Nanobody edits against an actinomycete acyl carrier protein

Target, an acyl carrier protein from Actinomycetes: MARTDDIKKYLIEQFLLETTVEDLADDYDLLANGVVDSLGLLTLVSWLETEYRLDIDALDIAPENFRTVAAIDAFLKQADAVADGTR

Starting nanobody binder, numbered sequentially along the chain: QWQLVESGGGLVQAGGSLRLSCTASGRSFSRSDMGWYRQTAGNEREWVAFILSNGSAFYADSVKGRFTISRDNAKNTVYLQMNSLKPEDTAVYYCARIVYDPSTRGLEFYWGQGTPVTVSS

Predicted structure:
Amino acid sequence: MARTDDIKKYLIEQFLLETTVEDLADDYDLLANGVVDSLGLLTLVSWLETEYRLDIDALDIAPENFRTVAAIDAFLKQADAVADGTR
Amino acid sequence: QWQLVESGGGLVQAGGSLRLSCTASGRSFSRSDMGWYRQTAGNEREWVAFILSNGSAFYADSVKGRFTISRDNAKNTVYLQMNSLKPEDTAVYYCARIVYDPSTRGLEFYWGQGTPVTVSS
């Protein structure tokens, strides 16, 4: 299962969106459209850290990383590259 | 048992600066996410900033560029440096320890008692 599908399922369930994984666009602005508010952002970061076992000490984290599903996926790919480099 | 004690509040003129401190008792401060919230009478607490255990900081739009959150893990302390203060920044400021619960996918908040800040015009 692609990670973007898992991320979309989480967002739909966590933020009570009336859409489907197929219909939620990768470039839909989650921050500007109010899907992810201030507490939602911390919850999302915490979920990603737990779900994907991220080492946030090794990462640069900024709000732009969470603006869209595509941005979240790119952030996770950066985290994968950092983890591979430390092996 | 976690306890949070805020300090550094007071009366300041508009345009001035204050530095709030929040000292935590207990172990594992270095692994905790921390935040600052503020509340005026009759309103819900408003998020101001949070700082991750790694030092990554996030801010409400109303305070970006004026406030800086930081942490000193050796002193179990979180700071809020508040510059260019405005009368609308007048509030009681609360420090929070924020804990994510994977079983509920929700946040739990552990609050201090608050430190009042008044910004006069």

All structures and binding effects here are model predictions, and experiments might show something different.

1. Binder asparagine 54 was changed to tryptophan and serine 56 to leucine, both in CDR2. Asn54 had touched target Ile56 and Asp57 and hydrogen-bonded to the Ile56 backbone, while Ser56 grazed target Ile61. The pair was disfavored by the calculation and dropped. No reliable pose emerged, though the bulkier residues may have cost the backbone bond.

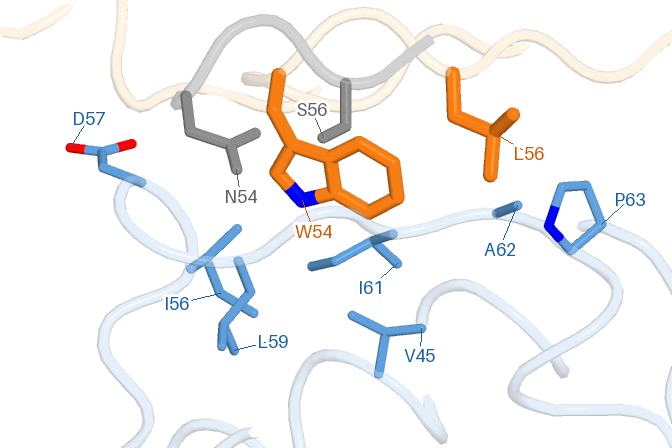
Asparagine 54 to tryptophan and serine 56 to leucine near target Ile56, Asp57 and Ile61, with old side chains gray, new ones orange and target residues blue. In every panel, a dashed line is a polar contact in that particular model; some don't hold up in repeat predictions, and the text doesn't count them.

2. Binder phenylalanine 50, a CDR2 residue resting on target Leu42, became leucine. This was predicted to impair binding, so Phe50 stayed. Leucine still reached Leu42, and binder Leu107 gained target Leu39, but CDR3 lost contacts with target Trp47 and Thr50 and its salt bridge to Glu13. The smaller side chain may have shifted how the whole binder sat.

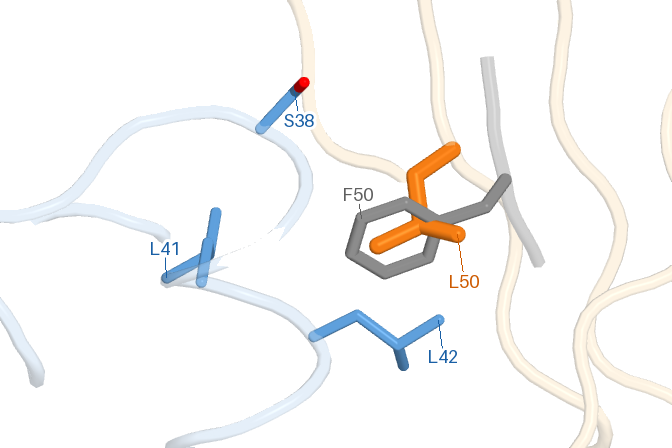
Phenylalanine 50 to leucine, with target Ser38, Leu41 and Leu42.

3. Binder asparagine 54 went to histidine and arginine 105 to asparagine. Asn54 had bonded to the target backbone, while Arg105 in CDR3 lay against target Tyr10 and formed the salt bridge with Glu13. The variant underperformed in silico and was discarded. Its placement was uncertain, but a short, neutral asparagine cannot supply a salt bridge, which may have contributed.

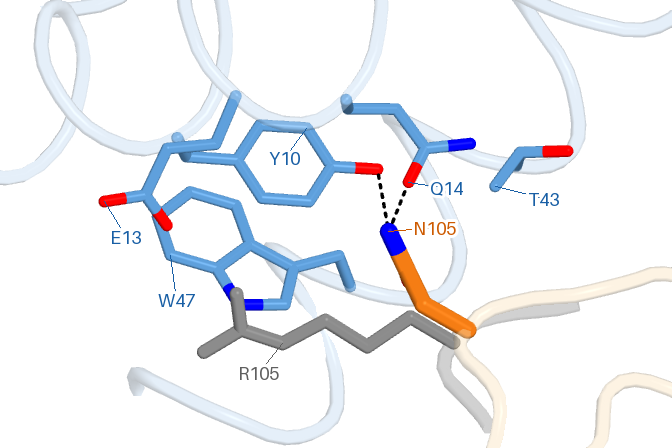
Arginine 105 to asparagine, with target Tyr10, Glu13 and Gln14.

4. In CDR3, binder leucine 107, which touched target Leu42, was changed to methionine. Predicted binding was essentially unchanged, and leucine was retained. Methionine spread across target Leu39, Leu42, Thr43 and Ser46, and binder Asp33 gained Leu42. The wider contact brought no clear benefit, perhaps because ordering a flexible side chain has a cost.

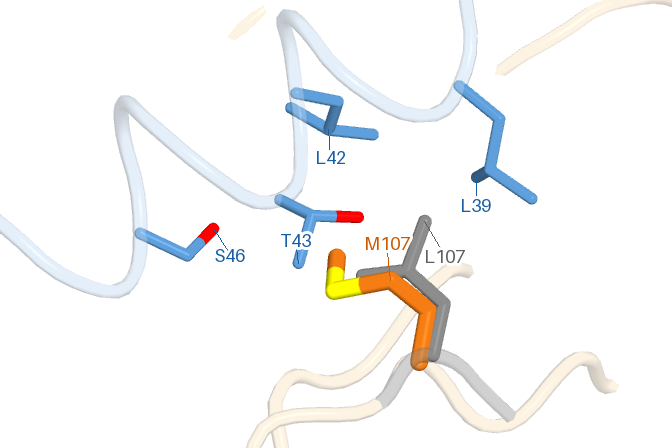
Leucine 107 to methionine, with target Leu39, Leu42, Thr43 and Ser46.

5. Binder serine 53 and asparagine 54 were each changed to tyrosine. Ser53 had only brushed target Ile56, whose backbone was bonded to Asn54. The calculation disfavored the pair, and neither edit was kept. No dependable complex was modelled; adjacent aromatic rings may have been too bulky beside this target loop.

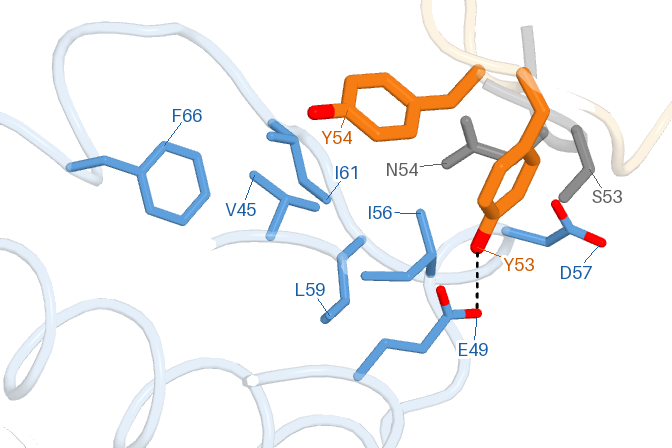
Serine 53 to tyrosine and asparagine 54 to tyrosine, with target Ile56, Asp57 and Leu59.

6. Binder leucine 52 became tyrosine, and serine 56 became phenylalanine. Leu52 had nestled against target Ile56 and Ile61, with Ser56 just reaching the latter. These edits were predicted to impair binding and were set aside. The new contacts could not be established, although crowding around the two isoleucines was a plausible cause.

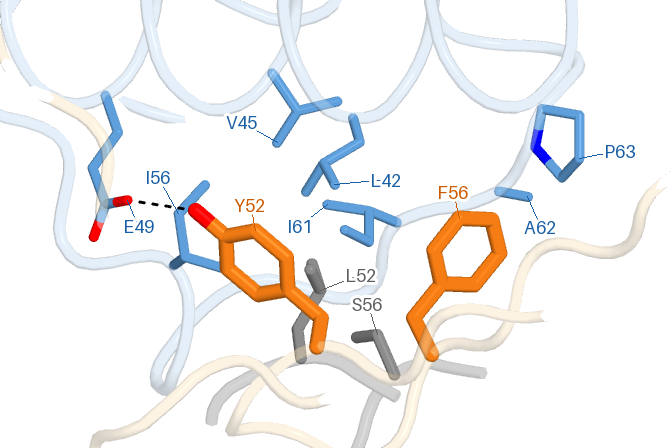
Leucine 52 to tyrosine and serine 56 to phenylalanine, with target Ile56 and Ile61.

7. The binder edits were phenylalanine 50 to serine and arginine 105 to lysine. Phe50 had covered target Leu42, and Arg105 had engaged target Tyr10 and Glu13. The combination underperformed in silico, leaving the starting design in place. Ser50 hardly reached Leu42, and binder Phe58 lost target Ile61 and Ala62. Lys105 touched target Tyr10 and Trp47 and made a backbone hydrogen bond to Tyr10, but no salt bridge. The losses apparently outweighed the gains.

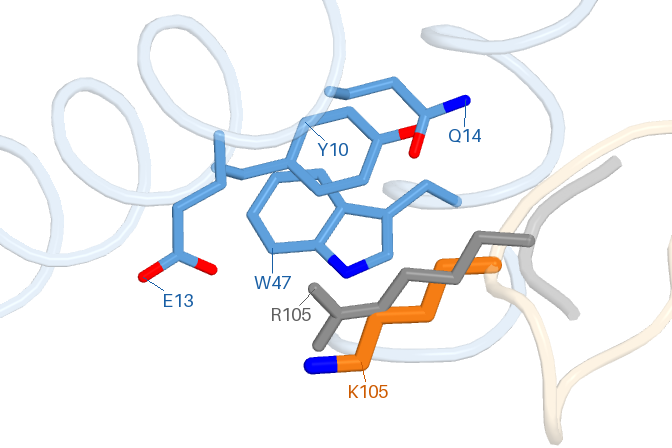
Arginine 105 to lysine, with target Tyr10, Glu13 and Trp47.

8. In CDR3, binder tyrosine 100 went to threonine and arginine 105 to phenylalanine. Tyr100 had leaned on target Ser46 and Trp47, and Arg105 had paired with target Glu13. The calculation strongly disfavored this variant, which was dropped. It could not be placed reliably, but removing both a ring from the target helix and a complementary charge probably undermined CDR3.

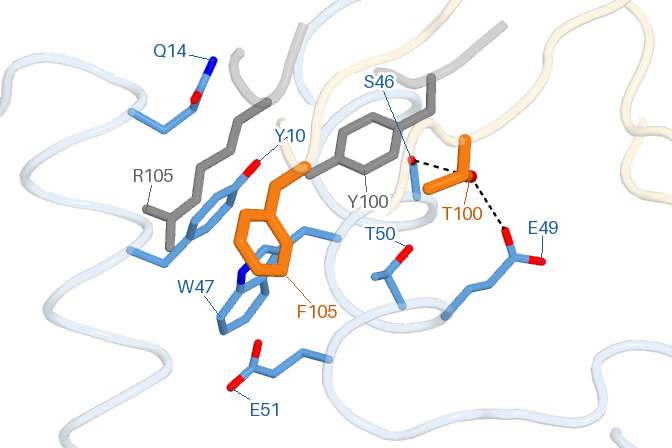
Tyrosine 100 to threonine and arginine 105 to phenylalanine, with target Tyr10, Ser46 and Trp47.

9. Binder asparagine 54 was changed to glutamine and phenylalanine 58 to tryptophan. Asn54 had met target Ile56 and Asp57, while Phe58 lay against target Leu41, Ile61, Ala62 and Pro63. The pair was predicted to improve binding, giving a new best design so far. Gln54 kept the old contacts and hydrogen-bonded to the backbone of target Leu59 as well as Ile56. Trp58 settled on target Leu41 and Leu42, and binder Phe50 gained target Ser38 and Leu39. The longer amide, the broader ring or both could have been responsible.

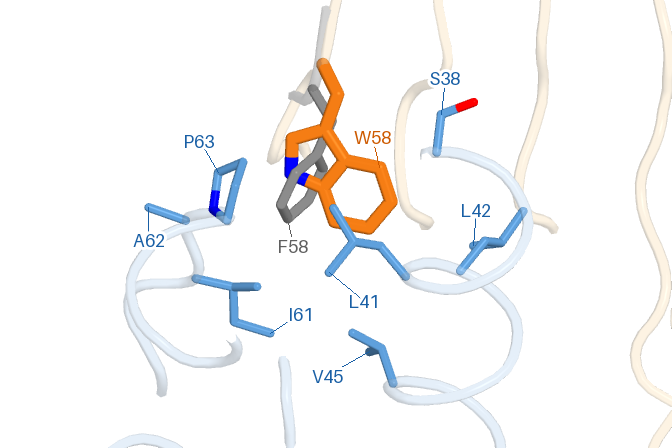
Phenylalanine 58 to tryptophan, with target Leu41, Leu42, Ile61 and Pro63.

10. Binder phenylalanine 50 became tryptophan, and phenylalanine 109 in CDR3 became leucine. Phe50 had spanned target Ser38, Leu39 and Leu42, and Phe109 had touched Leu39. In silico, the variant underperformed the best design so far and was not kept. Leu109 held Leu39, but Trp50 lost Ser38. Binder Trp58 traded target Leu42 for Ile61, while binder Leu52 lost its contact and Ser56 its hydrogen bond with Ile61, suggesting that CDR2 had been displaced.

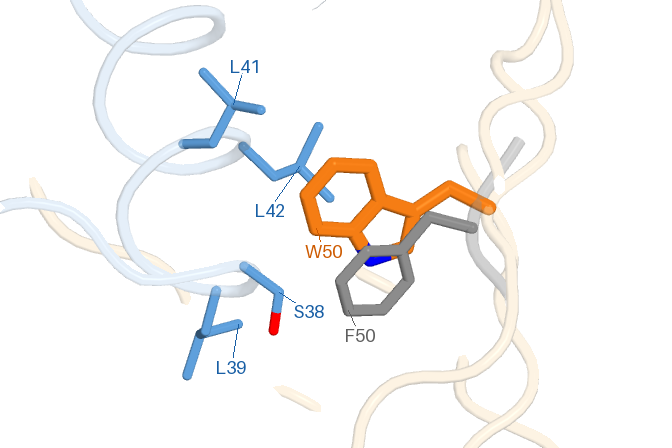
Phenylalanine 50 to tryptophan, with target Ser38, Leu39, Leu41 and Leu42.

11. Binder tryptophan 58 went to tyrosine and arginine 105 to histidine. Trp58 had covered target Leu41 and Leu42, and Arg105 had formed its salt bridge with target Glu13. Binding was predicted to be greatly impaired, so both edits were rejected. No trustworthy pose resulted. A smaller, more polar ring and a mostly neutral histidine may each have suited their sites less well.

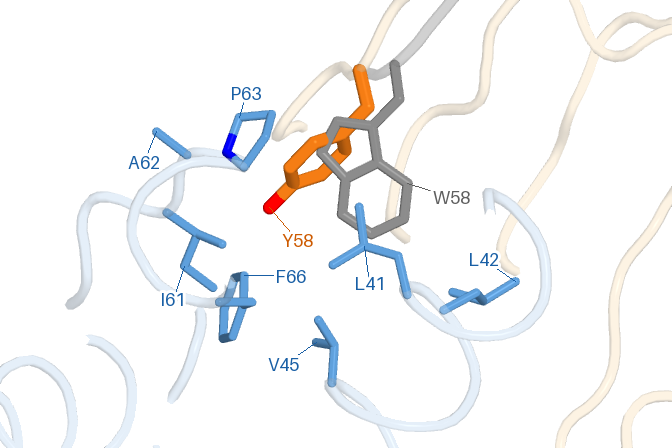
Tryptophan 58 to tyrosine, with target Leu41, Leu42 and Val45.

12. Binder serine 53 was changed to isoleucine and tyrosine 100 to leucine. Ser53 had skimmed target Ile56, and Tyr100 had rested on target Ser46 and Trp47. The pair was heavily disfavored by the calculation and discarded. With the binding geometry unresolved, loss of the flat tyrosine ring was only one possible explanation.

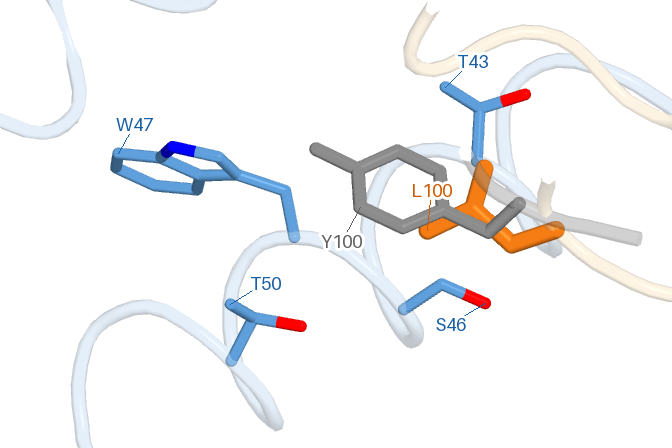
Tyrosine 100 to leucine, with target Ser46, Trp47 and Thr50.

13. Binder tyrosine 100 became threonine, and leucine 107 became tryptophan. Tyr100 had contacted target Ser46 and Trp47, and Leu107 target Leu39 and Leu42 on the same helix. This variant underperformed by a wide margin in silico and was dropped. Its contacts were uncertain, but shrinking one side chain while enlarging the other may have spoiled the fit of CDR3 along the helix.

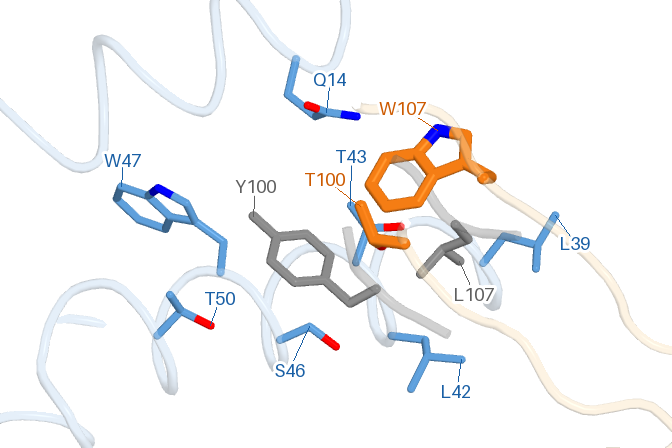
Tyrosine 100 to threonine and leucine 107 to tryptophan, overlaid on the earlier design's pose, with target Leu39, Leu42, Ser46 and Trp47.

14. Binder phenylalanine 50, lying over target Ser38, Leu39 and Leu42, was changed to tryptophan on its own. The calculation disfavored the edit, and Phe50 remained. Tryptophan touched the same residues, so the contacts did not explain the result. It did suggest that this edit could have accounted for the outcome of trial 10.

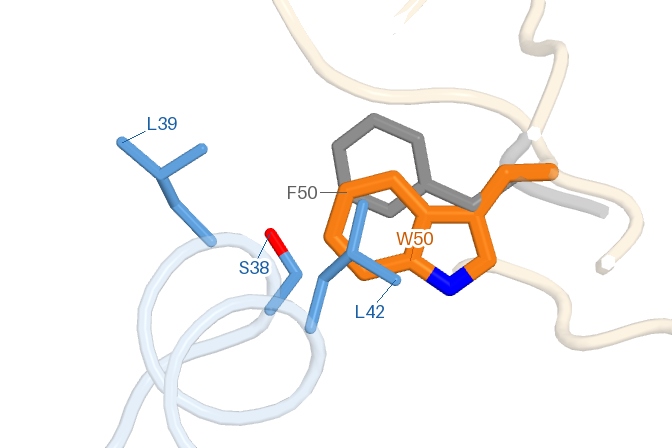
Phenylalanine 50 to tryptophan, with target Ser38, Leu39 and Leu42.

15. Binder serine 56 went to methionine and leucine 107 to tyrosine. Ser56 had touched target Ile61 and hydrogen-bonded to its backbone, while Leu107 met target Leu39 and Leu42. The calculation showed no clear preference, so the best design so far stood. Met56 gave up the bond but reached target Leu41, Ile61, Ala62, Pro63 and Phe66, and Tyr107 kept both leucines. Any gain may have been offset as binder Leu52 left target Ile61 and binder Tyr100 left target Ser46 and Trp47.

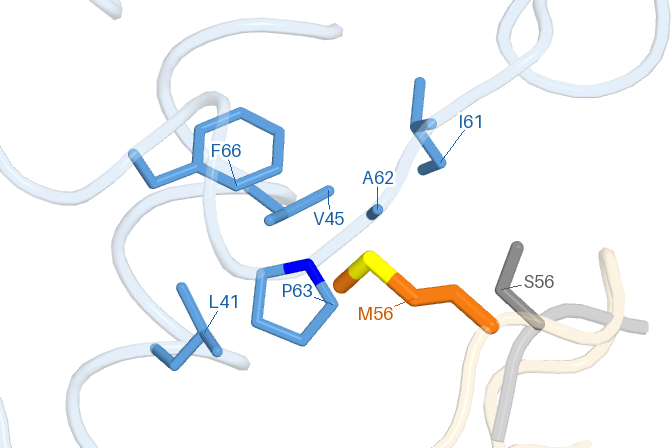
Serine 56 to methionine, with target Leu41, Ile61, Pro63 and Phe66.

16. Binder aspartate 33 in CDR1 was changed to histidine, and phenylalanine 109 to leucine. They had touched target Leu42 and Leu39, respectively. The calculation favored the pair, and both edits were carried forward. Each new residue kept the same partner. Binder Leu52 gained target Leu42, binder Trp58 gained target Ala62, and target Thr50 passed from binder Pro102 to Tyr100. Removing a negative charge beside hydrophobic Leu42 may have helped, although neither edit was tested alone.

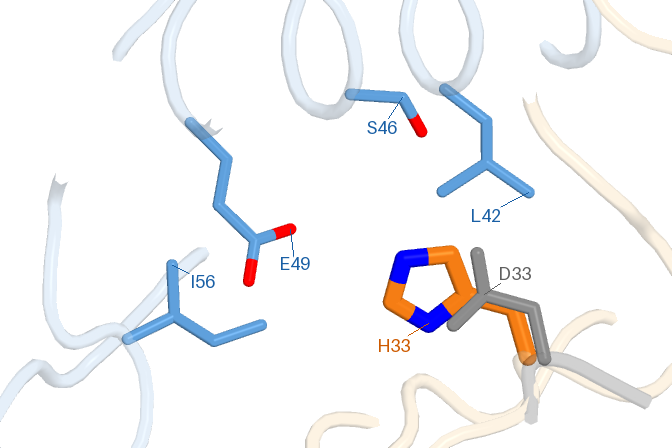
Aspartate 33 to histidine, with target Leu42, Ser46 and Glu49.

17. Binder phenylalanine 50 became tyrosine, and leucine 52 became isoleucine. Phe50 had covered target Ser38, Leu39 and Leu42, while Leu52 bridged target Leu42 and Ile61. The edits were predicted to impair binding severely and were not adopted. Tyr50 kept its partners, but Ile52 lost Leu42, binder Trp58 lost target Ala62, and binder Leu109 lost target Leu39. This hydrophobic patch may have had little room for an added hydroxyl or a differently branched side chain.

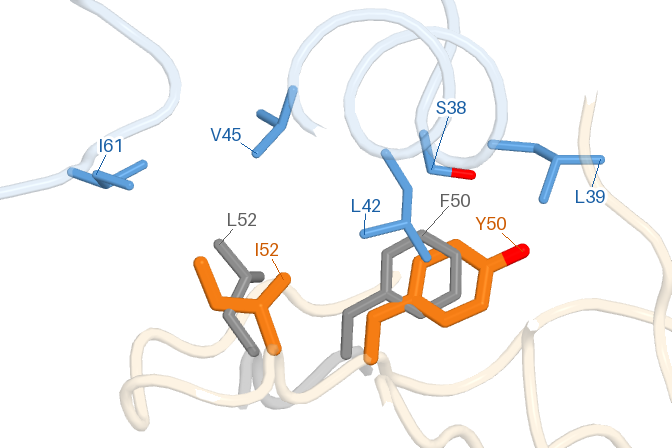
Phenylalanine 50 to tyrosine and leucine 52 to isoleucine, with target Leu39, Leu42 and Ile61.

18. Binder isoleucine 98, a CDR3 residue pressed against target Leu42, was changed to alanine. The variant outperformed the best design so far in silico, and the edit was kept. Ala98 scarcely reached Leu42 and binder Leu107 lost target Leu39, but binder His33 gained a hydrogen bond to target Glu49. Trimming the side chain may have given the histidine room to settle.

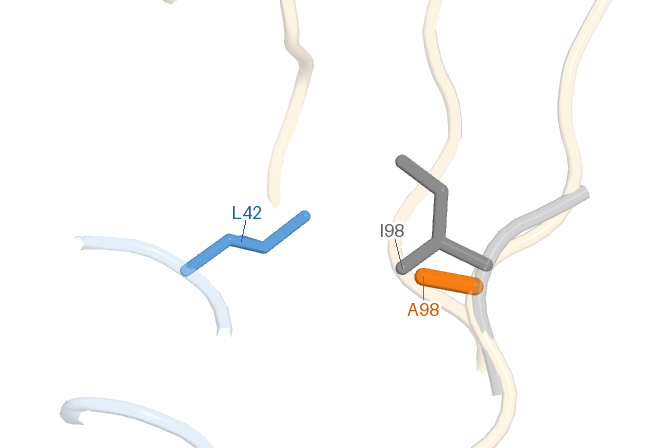
Isoleucine 98 to alanine, with target Leu42.

The best design overall combined aspartate 33 to histidine, asparagine 54 to glutamine, phenylalanine 58 to tryptophan, isoleucine 98 to alanine and phenylalanine 109 to leucine. The calculation strongly favored it over the start, and its interface was predicted with confidence.

Final sequence: QWQLVESGGGLVQAGGSLRLSCTASGRSFSRSHMGWYRQTAGNEREWVAFILSQGSAWYADSVKGRFTISRDNAKNTVYLQMNSLKPEDTAVYYCARAVYDPSTRGLELYWGQGTPVTVSS

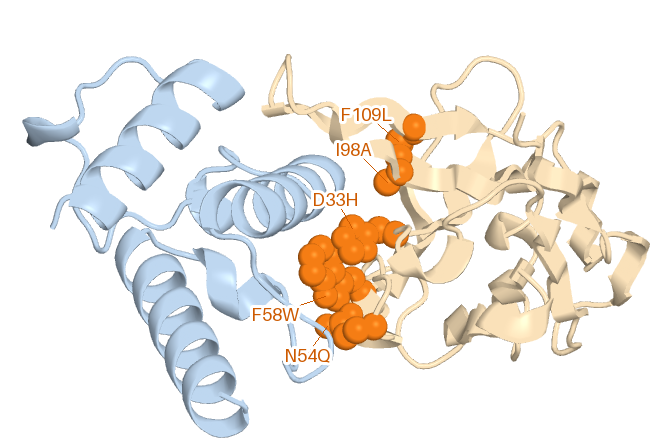
The final complex, with the target pale blue, the binder pale orange and side chains that differ from the start as orange spheres.

The predictions favored a closely fitted, largely hydrophobic surface over target Leu39, Leu41 and Leu42, supplied by binder Phe50, Leu52, Trp58, Leu107 and Leu109. Beside it, they preferred a small residue at binder position 98, with His33 reaching target Glu49. Along the target loop, the favored design used polar Gln54 and Ser56 to bond to the backbone of target Leu59 and Ile61. In CDR3, it kept aromatic Tyr100 against target Ser46, Trp47 and Thr50, and positively charged Arg105 against target Tyr10 and Glu13.

The calculation disfavored every variant that replaced binder Phe50, Leu52, Tyr100 or Arg105, enlarged Ser53, or put a ring at position 54, although only Phe50 among these was edited alone. Wider contact from methionine at binder position 56 or 107 came with no predicted gain. Overall, the predictions favored matching shape and well-placed polar groups over simply adding bulk.